Tuning a minibinder against a DinB-like protein

A tyrosine sits near the start of a short helix in a DinB-like domain-containing protein from Chloroflexota, offering a binder a broad aromatic ring. The site around it includes a loop bearing a tryptophan and the hydrophobic end of another helix. The binder here was a helical minibinder of 69 residues.

Target sequence: MNEFKTAIRSAIDEYYSDLKKAISELKPYELKWQPSLESNSISWLLWHMARVEDSWVNRTIKNGQQLWISEKWHEKFNMQPEGSGYGQNPEEIQSFPDLPIQVLIDYYDQVHDSVIECLENSTPEDLNKDFSTGNYGPRKVSWIWGHIIVEESQHLGQIAYIRGLIRGINH

Starting binder: SAEEERKKDRALARGLDLFRDVRQNPGDPERYAKIMRQLERIRKEFPNDEDAQPFVRRFTRLAEAAQAQ

The two are predicted to dock like this:
């Protein structure tokens, strides 16, 4: 039990730290750029990463409202309350709002704090609960924690790759 | 000023969009010429800028490499 939380917490702390490095000092033109017309931008990826954690933790595990809704982040983004970006076509990705990076960071950080709190308060019984996960079918909460690490690390890698395309390695 | 930063941001954004075109069409002389013109414009308009000058140097090198394919 403590070993599970330690492993998950370590992984979250690592990709959180790496994310902060990957988005450090980015300019507005870097945030919205797409490496190809059918690819994601850094700003979309950062928003999507937050929405993924908000949905899995605050809606699914906690059975509550996402902070996206309850804290009215969708209004600050000038976006609809529905949708996490999953399944968007290229035109929808291109229409993602042009926001200051601090708005994206503030939303992500509020979600991150709630994710850490939820993990720290988890019991063995909580981790063994089953939930419908949509595309993945029924899964235990313990799986959801592992899945968050896999998905967020993939999106972090995409952000870091785009930064490298723009600035080069070591920037 | 905020106006000057937005002007620079738009110029660099244009450069990135043209680079995307070069990456997708390596060896195309028309796309190569377009990005080289934009990079020269950036170099002249922002001659001592700590963001713009490294940008111009990097994307000149990358555009040249893509043209050579």
């Amino acid at each position: 039990m403590n070993e599970f939380k330690t492993a998950i917490r370590s992984a979250i702390d690592e990709y959180y730290s790496d994310l902060k490095k990957a988005i450090s000092e980015l300019k507005p033109y870097e945030l919205k750029w797409q490496p190809s017309l059918e690819s994601n931008s850094i700003s979309w990826l950062l928003w999507h990463m937050a929405r993924v954690e908000d949905s899995w933790v605050n809606r699914t595990i906690k059975n509550g409202q996402q902070l996206w809704i309850s804290e009215k982040w969708h209004e600050k983004f000038n976006m609809q309350p529905e949708g996490s970006g999953y399944g968007q076509n290229p035109e929808e990705i291109q229409s993602f709002p042009d926001l200051p990076i601090q708005v994206l960071i503030d939303y992500y950080d509020q979600v991150h704090d709630s994710v850490i709190e939820c993990l720290e308060n988890s019991t063995p019984e909580d981790l063994n609960k089953d939930f419908s996960t949509g595309n993945y079918g029924p899964r235990k909460v313990s799986w959801i924690w592992g899945h968050i690490i896999v998905e967020e690390s993939q999106h972090l890698g995409q952000i870091a790759y785009i930064r490298g395309l723009i600035r080069g390695i070591n920037h | 000023s905020a106006e000057e930063e937005r002007k620079k941001d738009r110029a660099l954004a244009r450069g990135l969009d043209l680079f995307r075109d070069v990456r997708q069409n390596p060896g195309d002389p028309e796309r190569y010429a377009k990005i080289m013109r934009q990079l020269e414009r950036i170099r002249k308009e922002f001659p001592n800028d700590e963001d713009a000058q490294p940008f111009v140097r990097r994307f000149t090198r990358l555009a040249e490499a893509a043209q050579a394919q």

All structures, and the effect of every mutation, were computed predictions rather than measurements.

Initially, the binder's first helix laid D9, L12 and L16 against that tyrosine, target Y29, while binder R20 followed the target loop from Q34 to L37. On the binder's third helix, R58 hydrogen bonded to the backbone of target G164, L165 and I166, and F59 leaned on I166. Each variant was made from the best design so far, the incumbent, and compared with it.

D9E with R20M left a weaker predicted binder. The longer glutamate still touched target P28 and Y29 but lost the hydrogen bond to the Y29 backbone. Methionine, whose side chain cannot donate hydrogen bonds, gave up arginine's bond to the target's Q34 backbone and settled against W33. Either loss could have been responsible.

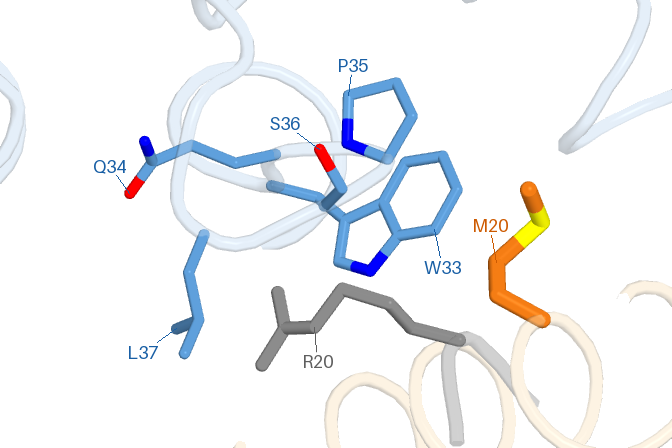
R20M beside target W33 to L37, with the old side chain gray, the new one orange and target residues blue. Throughout, dashed lines are the polar contacts of just the one model drawn; the description keeps to bonds found in a majority of the models.

According to the structural model, L12V with D51E left binding about the same, so the incumbent stayed. Valine still reached target Y29, and glutamate preserved the third helix's salt bridge to target K27. Binder D9 traded its P28 contact and Y29 hydrogen bond for a salt bridge to K27, which binder E5 also reached. Gains and losses may have cancelled.

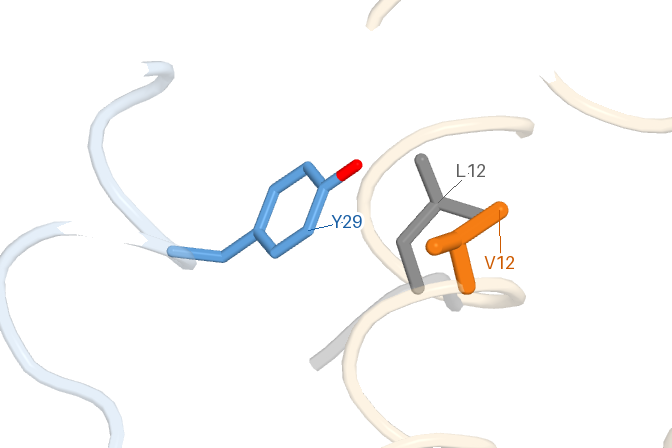
L12V beside target Y29.

Next came L16M with R58W. Predicted verdict: a large loss. Methionine retained leucine's contacts, but tryptophan held only the backbone bond to target I166, dropping those to G164 and L165. Arginine suits the exposed carbonyls at a helix end, making its removal the likelier cause, although binder D9 also loosened its hold and neither mutation was tested alone.

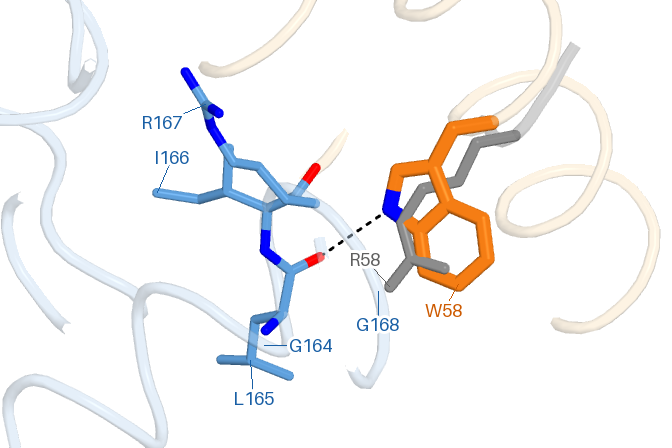
R58W with target residues G164 to G168.

L16F with R23F left a far weaker predicted binder. On the first helix, L16 had nestled among target Y29, W33 and I166, and R23 had touched target L165. The variant could not be placed reliably on the target, so there were no new contacts to read. A rigid ring may have been too bulky for leucine's space.

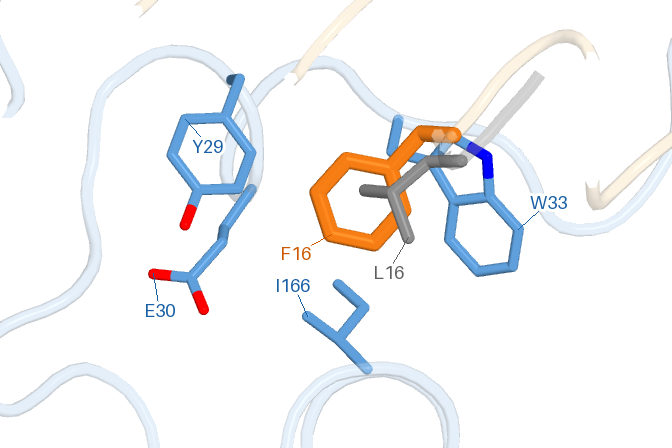
L16F with target Y29, E30, W33 and I166.

In the model, L12F with L16F sharply decreased binding. Both leucines had rested against target Y29, and with rings in their place no dependable complex emerged. L16F was common to this variant and the previous one, which cast suspicion on it without isolating it.

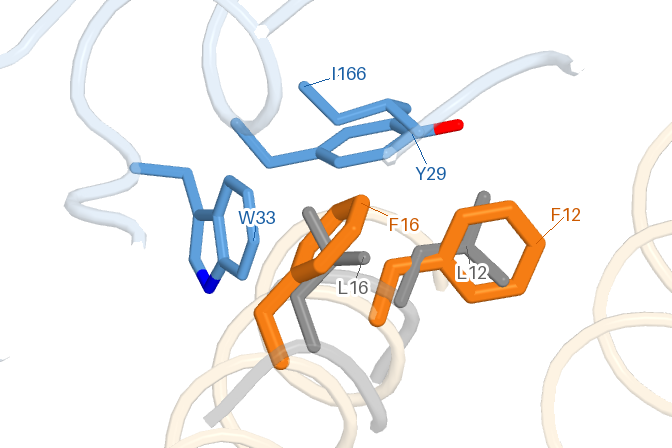
L16F and L12F with target Y29, W33 and I166.

For L16P with R23I, the computed verdict was a large loss, and the binder's position was again uncertain. Proline lacks the backbone hydrogen that a helix needs, so it plausibly distorted the first helix where L16 had met target Y29, W33 and I166. Replacing R23, near target L165, may have contributed.

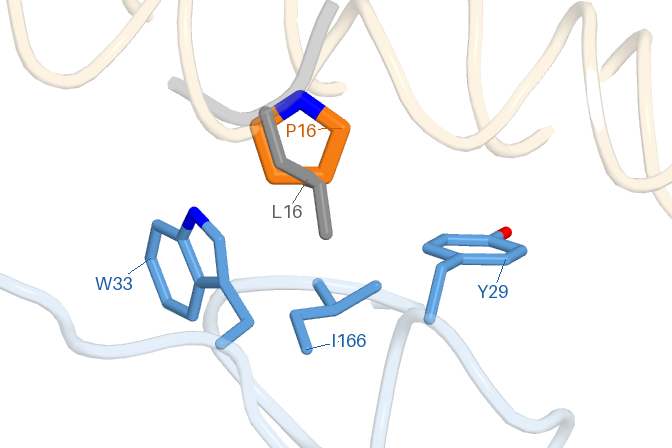
L16P with target Y29, W33 and I166.

D9V with F55Y made for a much weaker binder in the prediction. Valine touched target Y29 but could not hydrogen bond to its backbone, and it lost P28. On the third helix, the new tyrosine made no lasting contact where phenylalanine had met Y29. Both changes eroded the same patch, and a new bond from binder R23 to the target's P35 backbone apparently could not compensate.

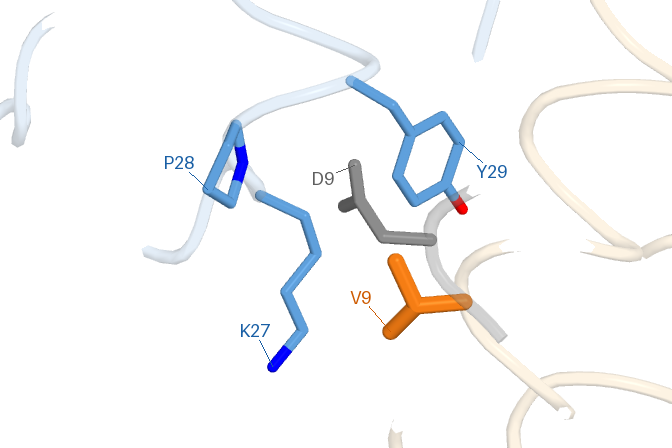
D9V with target K27, P28 and Y29.

According to the model, D17N with P54R increased binding, and this variant became the incumbent. On the first helix, D17 had only grazed target W33, whereas asparagine hydrogen bonded to it. On the third, arginine just reached target H171, where proline had had no stable partner. Either could have helped, as could removing a proline from a helix. The gain came even though binder R23, D51 and F55 lost their respective holds on target L165, K27 and Y29.

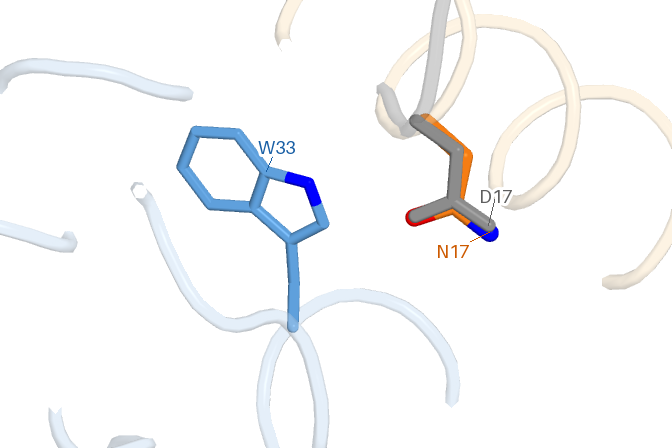
D17N beside target W33.

D9S was tried alone. Predicted verdict: a loss. Serine merely brushed target Y29, without aspartate's backbone hydrogen bond or its P28 contact, although binder A13 now lay against Y29. A small, neutral side chain seemed a poor substitute for a carboxylate near the start of a helix, where backbone amides are exposed.

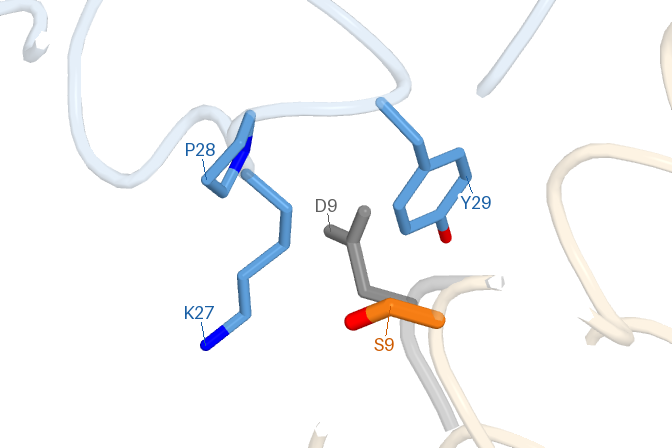
D9S with target K27, P28 and Y29.

R20A with F59Y left the binder far weaker by prediction, with no trustworthy bound arrangement. Alanine removed the long side chain that had followed target Q34 to L37, while tyrosine added a polar hydroxyl to the ring beside hydrophobic target I166. Either could have done the damage.

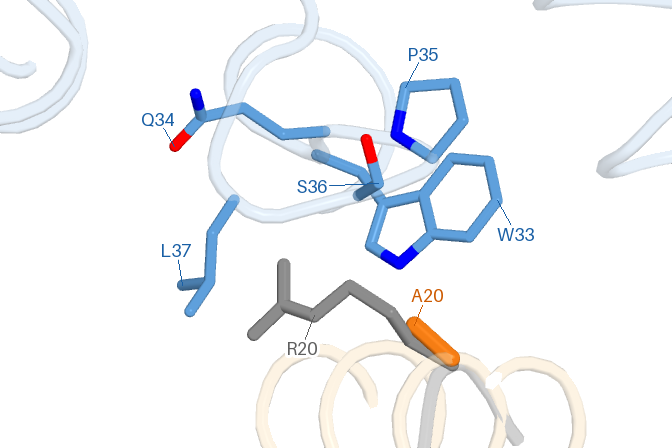
R20A with target residues W33 to L37.

Modelled binding increased with R23K and Q24E, and both first-helix mutations joined the incumbent. R23 had been skimming target W33, P35 and L165, and lysine made no consistent contact. Q24 had lightly touched target S36 and L37, whereas glutamate accepted a hydrogen bond from the L37 backbone. That bond was a plausible source of the gain, though the lysine's share was unknown.

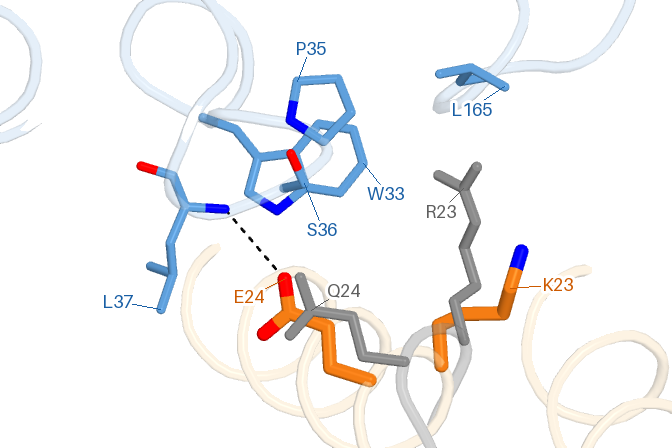
Q24E and R23K with target W33, P35, S36, L37 and L165.

For N48D with E64K, the predicted verdict was neutral, and neither was kept. Binder position 48 lay in a loop and position 64 on the third helix. Neither engaged the target before or after, which probably explained why altering their charges mattered so little.

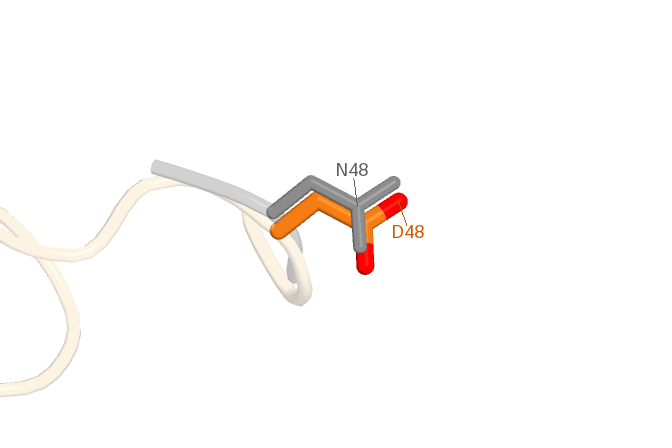
N48D, with no target residue near enough to draw.

D9F left a weaker predicted binder. The ring lay against target K27 and Y29 but sacrificed the P28 contact and the hydrogen bond to the Y29 backbone. Across the interface, binder R58 gained contact with target G168 and lost its bond to I166. Hydrophobic bulk apparently could not replace aspartate's polar grip.

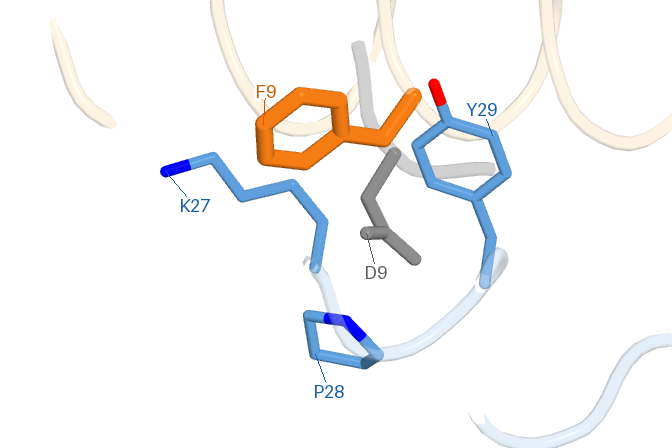
D9F with target K27, P28 and Y29.

According to the structural model, R20H greatly decreased binding. No reliable placement survived, and this time the change at position 20 stood alone. Histidine is shorter than arginine and mostly uncharged, so it probably could not both bond to the target's Q34 backbone and stretch along P35, S36 and L37. That reading also fitted the methionine and alanine variants.

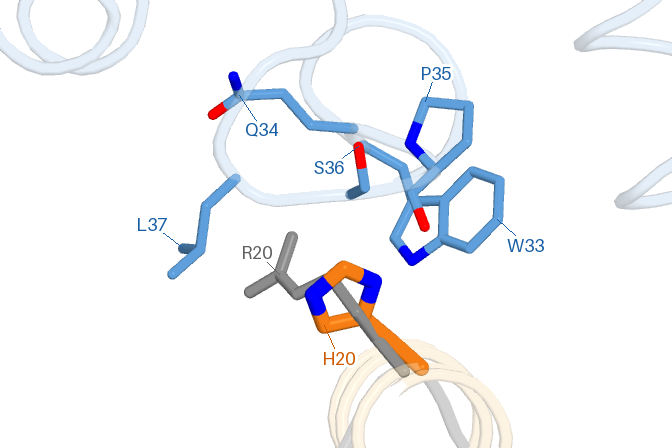
R20H with target residues W33 to L37.

Then came L12F with F59W. Computed verdict: a loss. Phenylalanine maintained the contact with target Y29, and tryptophan touched target L165 as well as I166, so the contacts did not explain the decline. The binder did keep a defined position with L12F, strengthening the suspicion that L16F had driven the earlier collapses.

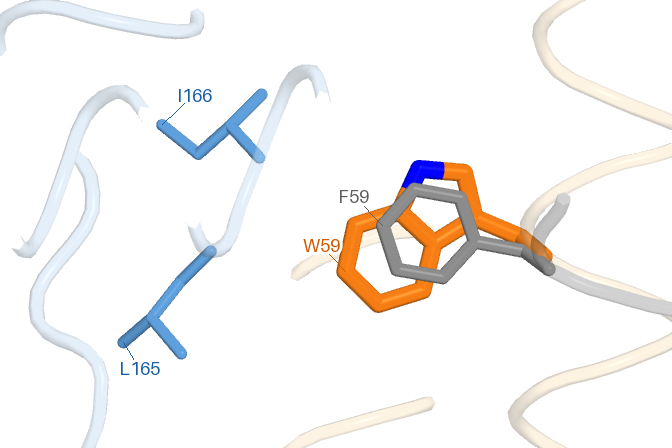
F59W with target L165 and I166.

A13G produced a stronger predicted binder, which became the incumbent. Alanine on the first helix had pressed against target Y29, while glycine hardly met it, and binder R54 gained a hydrogen bond to target H171. Glycine usually costs a helix some stability, but removing the methyl group may have let the binder settle more comfortably around the tyrosine.

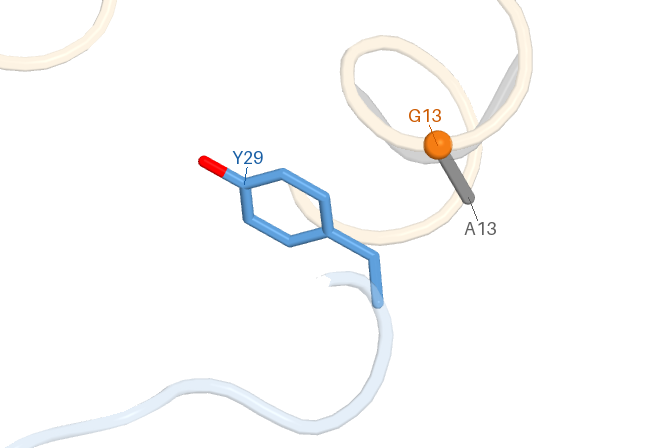
A13G beside target Y29.

In the model, D9N with E30K decreased binding. Asparagine reproduced aspartate's contacts with target P28 and Y29, including the hydrogen bond, and binder position 30, on the second helix, stayed out of the interface. Binder R54, however, lost its bond to target H171. That loss, or the removal of negative charge near target K27, might have accounted for the result.

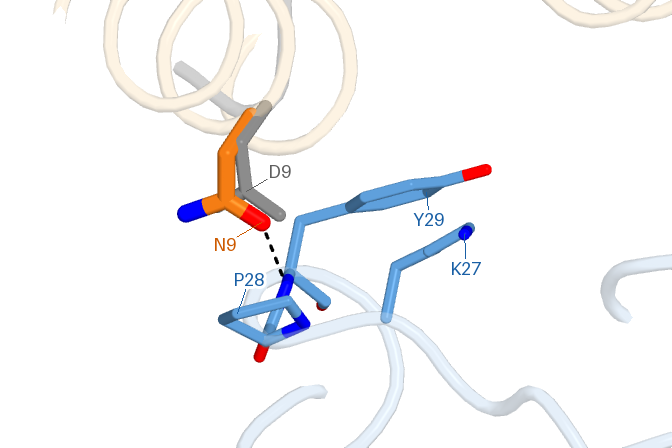
D9N with target K27, P28 and Y29.

The best design overall carried A13G, D17N, R23K, Q24E and P54R. It was predicted to bind far better than the starting design, and its interface was modelled with confidence.

Final binder: SAEEERKKDRALGRGLNLFRDVKENPGDPERYAKIMRQLERIRKEFPNDEDAQRFVRRFTRLAEAAQAQ

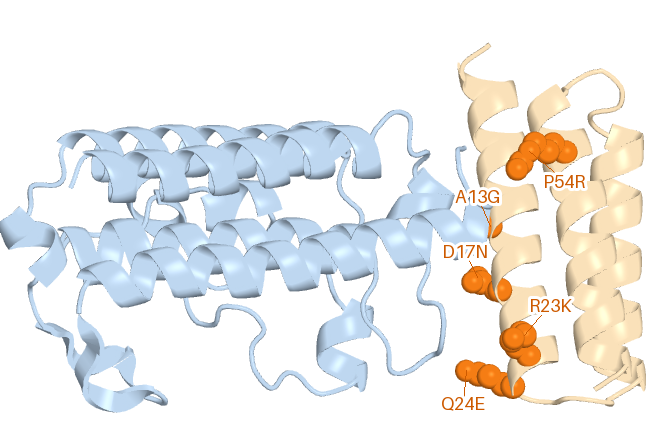
The final complex, with the target pale blue, the binder pale orange and side chains that differ from the start as orange spheres.

For this target, the predictions favored polar side chains that grip exposed backbone. On the binder, that meant aspartate at 9 for target Y29, arginine at 20 for the loop from Q34 to L37, and arginine at 58 for the helix end at G164 to I166. Single mutations supported the first two choices, while the third rested on a paired change. Between these anchors, the preferred hydrophobic residues were leucines at 12 and 16 against target Y29, with L16 also reaching W33 and I166, and phenylalanine at 59 against I166. Glycine was favored over alanine at 13, beside the tyrosine.

At the edges, the predictions favored asparagine at 17, bonding to target W33, together with arginine at 54, which ended up bonding to target H171 and the R167 backbone. Lysine at 23 and glutamate at 24 were also favored as a pair, though neither was among the final design's main contacts. The changes to avoid, as modelled, were replacing the aspartate or either anchoring arginine and, on the evidence of paired mutations, putting a ring or a proline at 16 or enlarging the hydrophobic side chains that already fitted.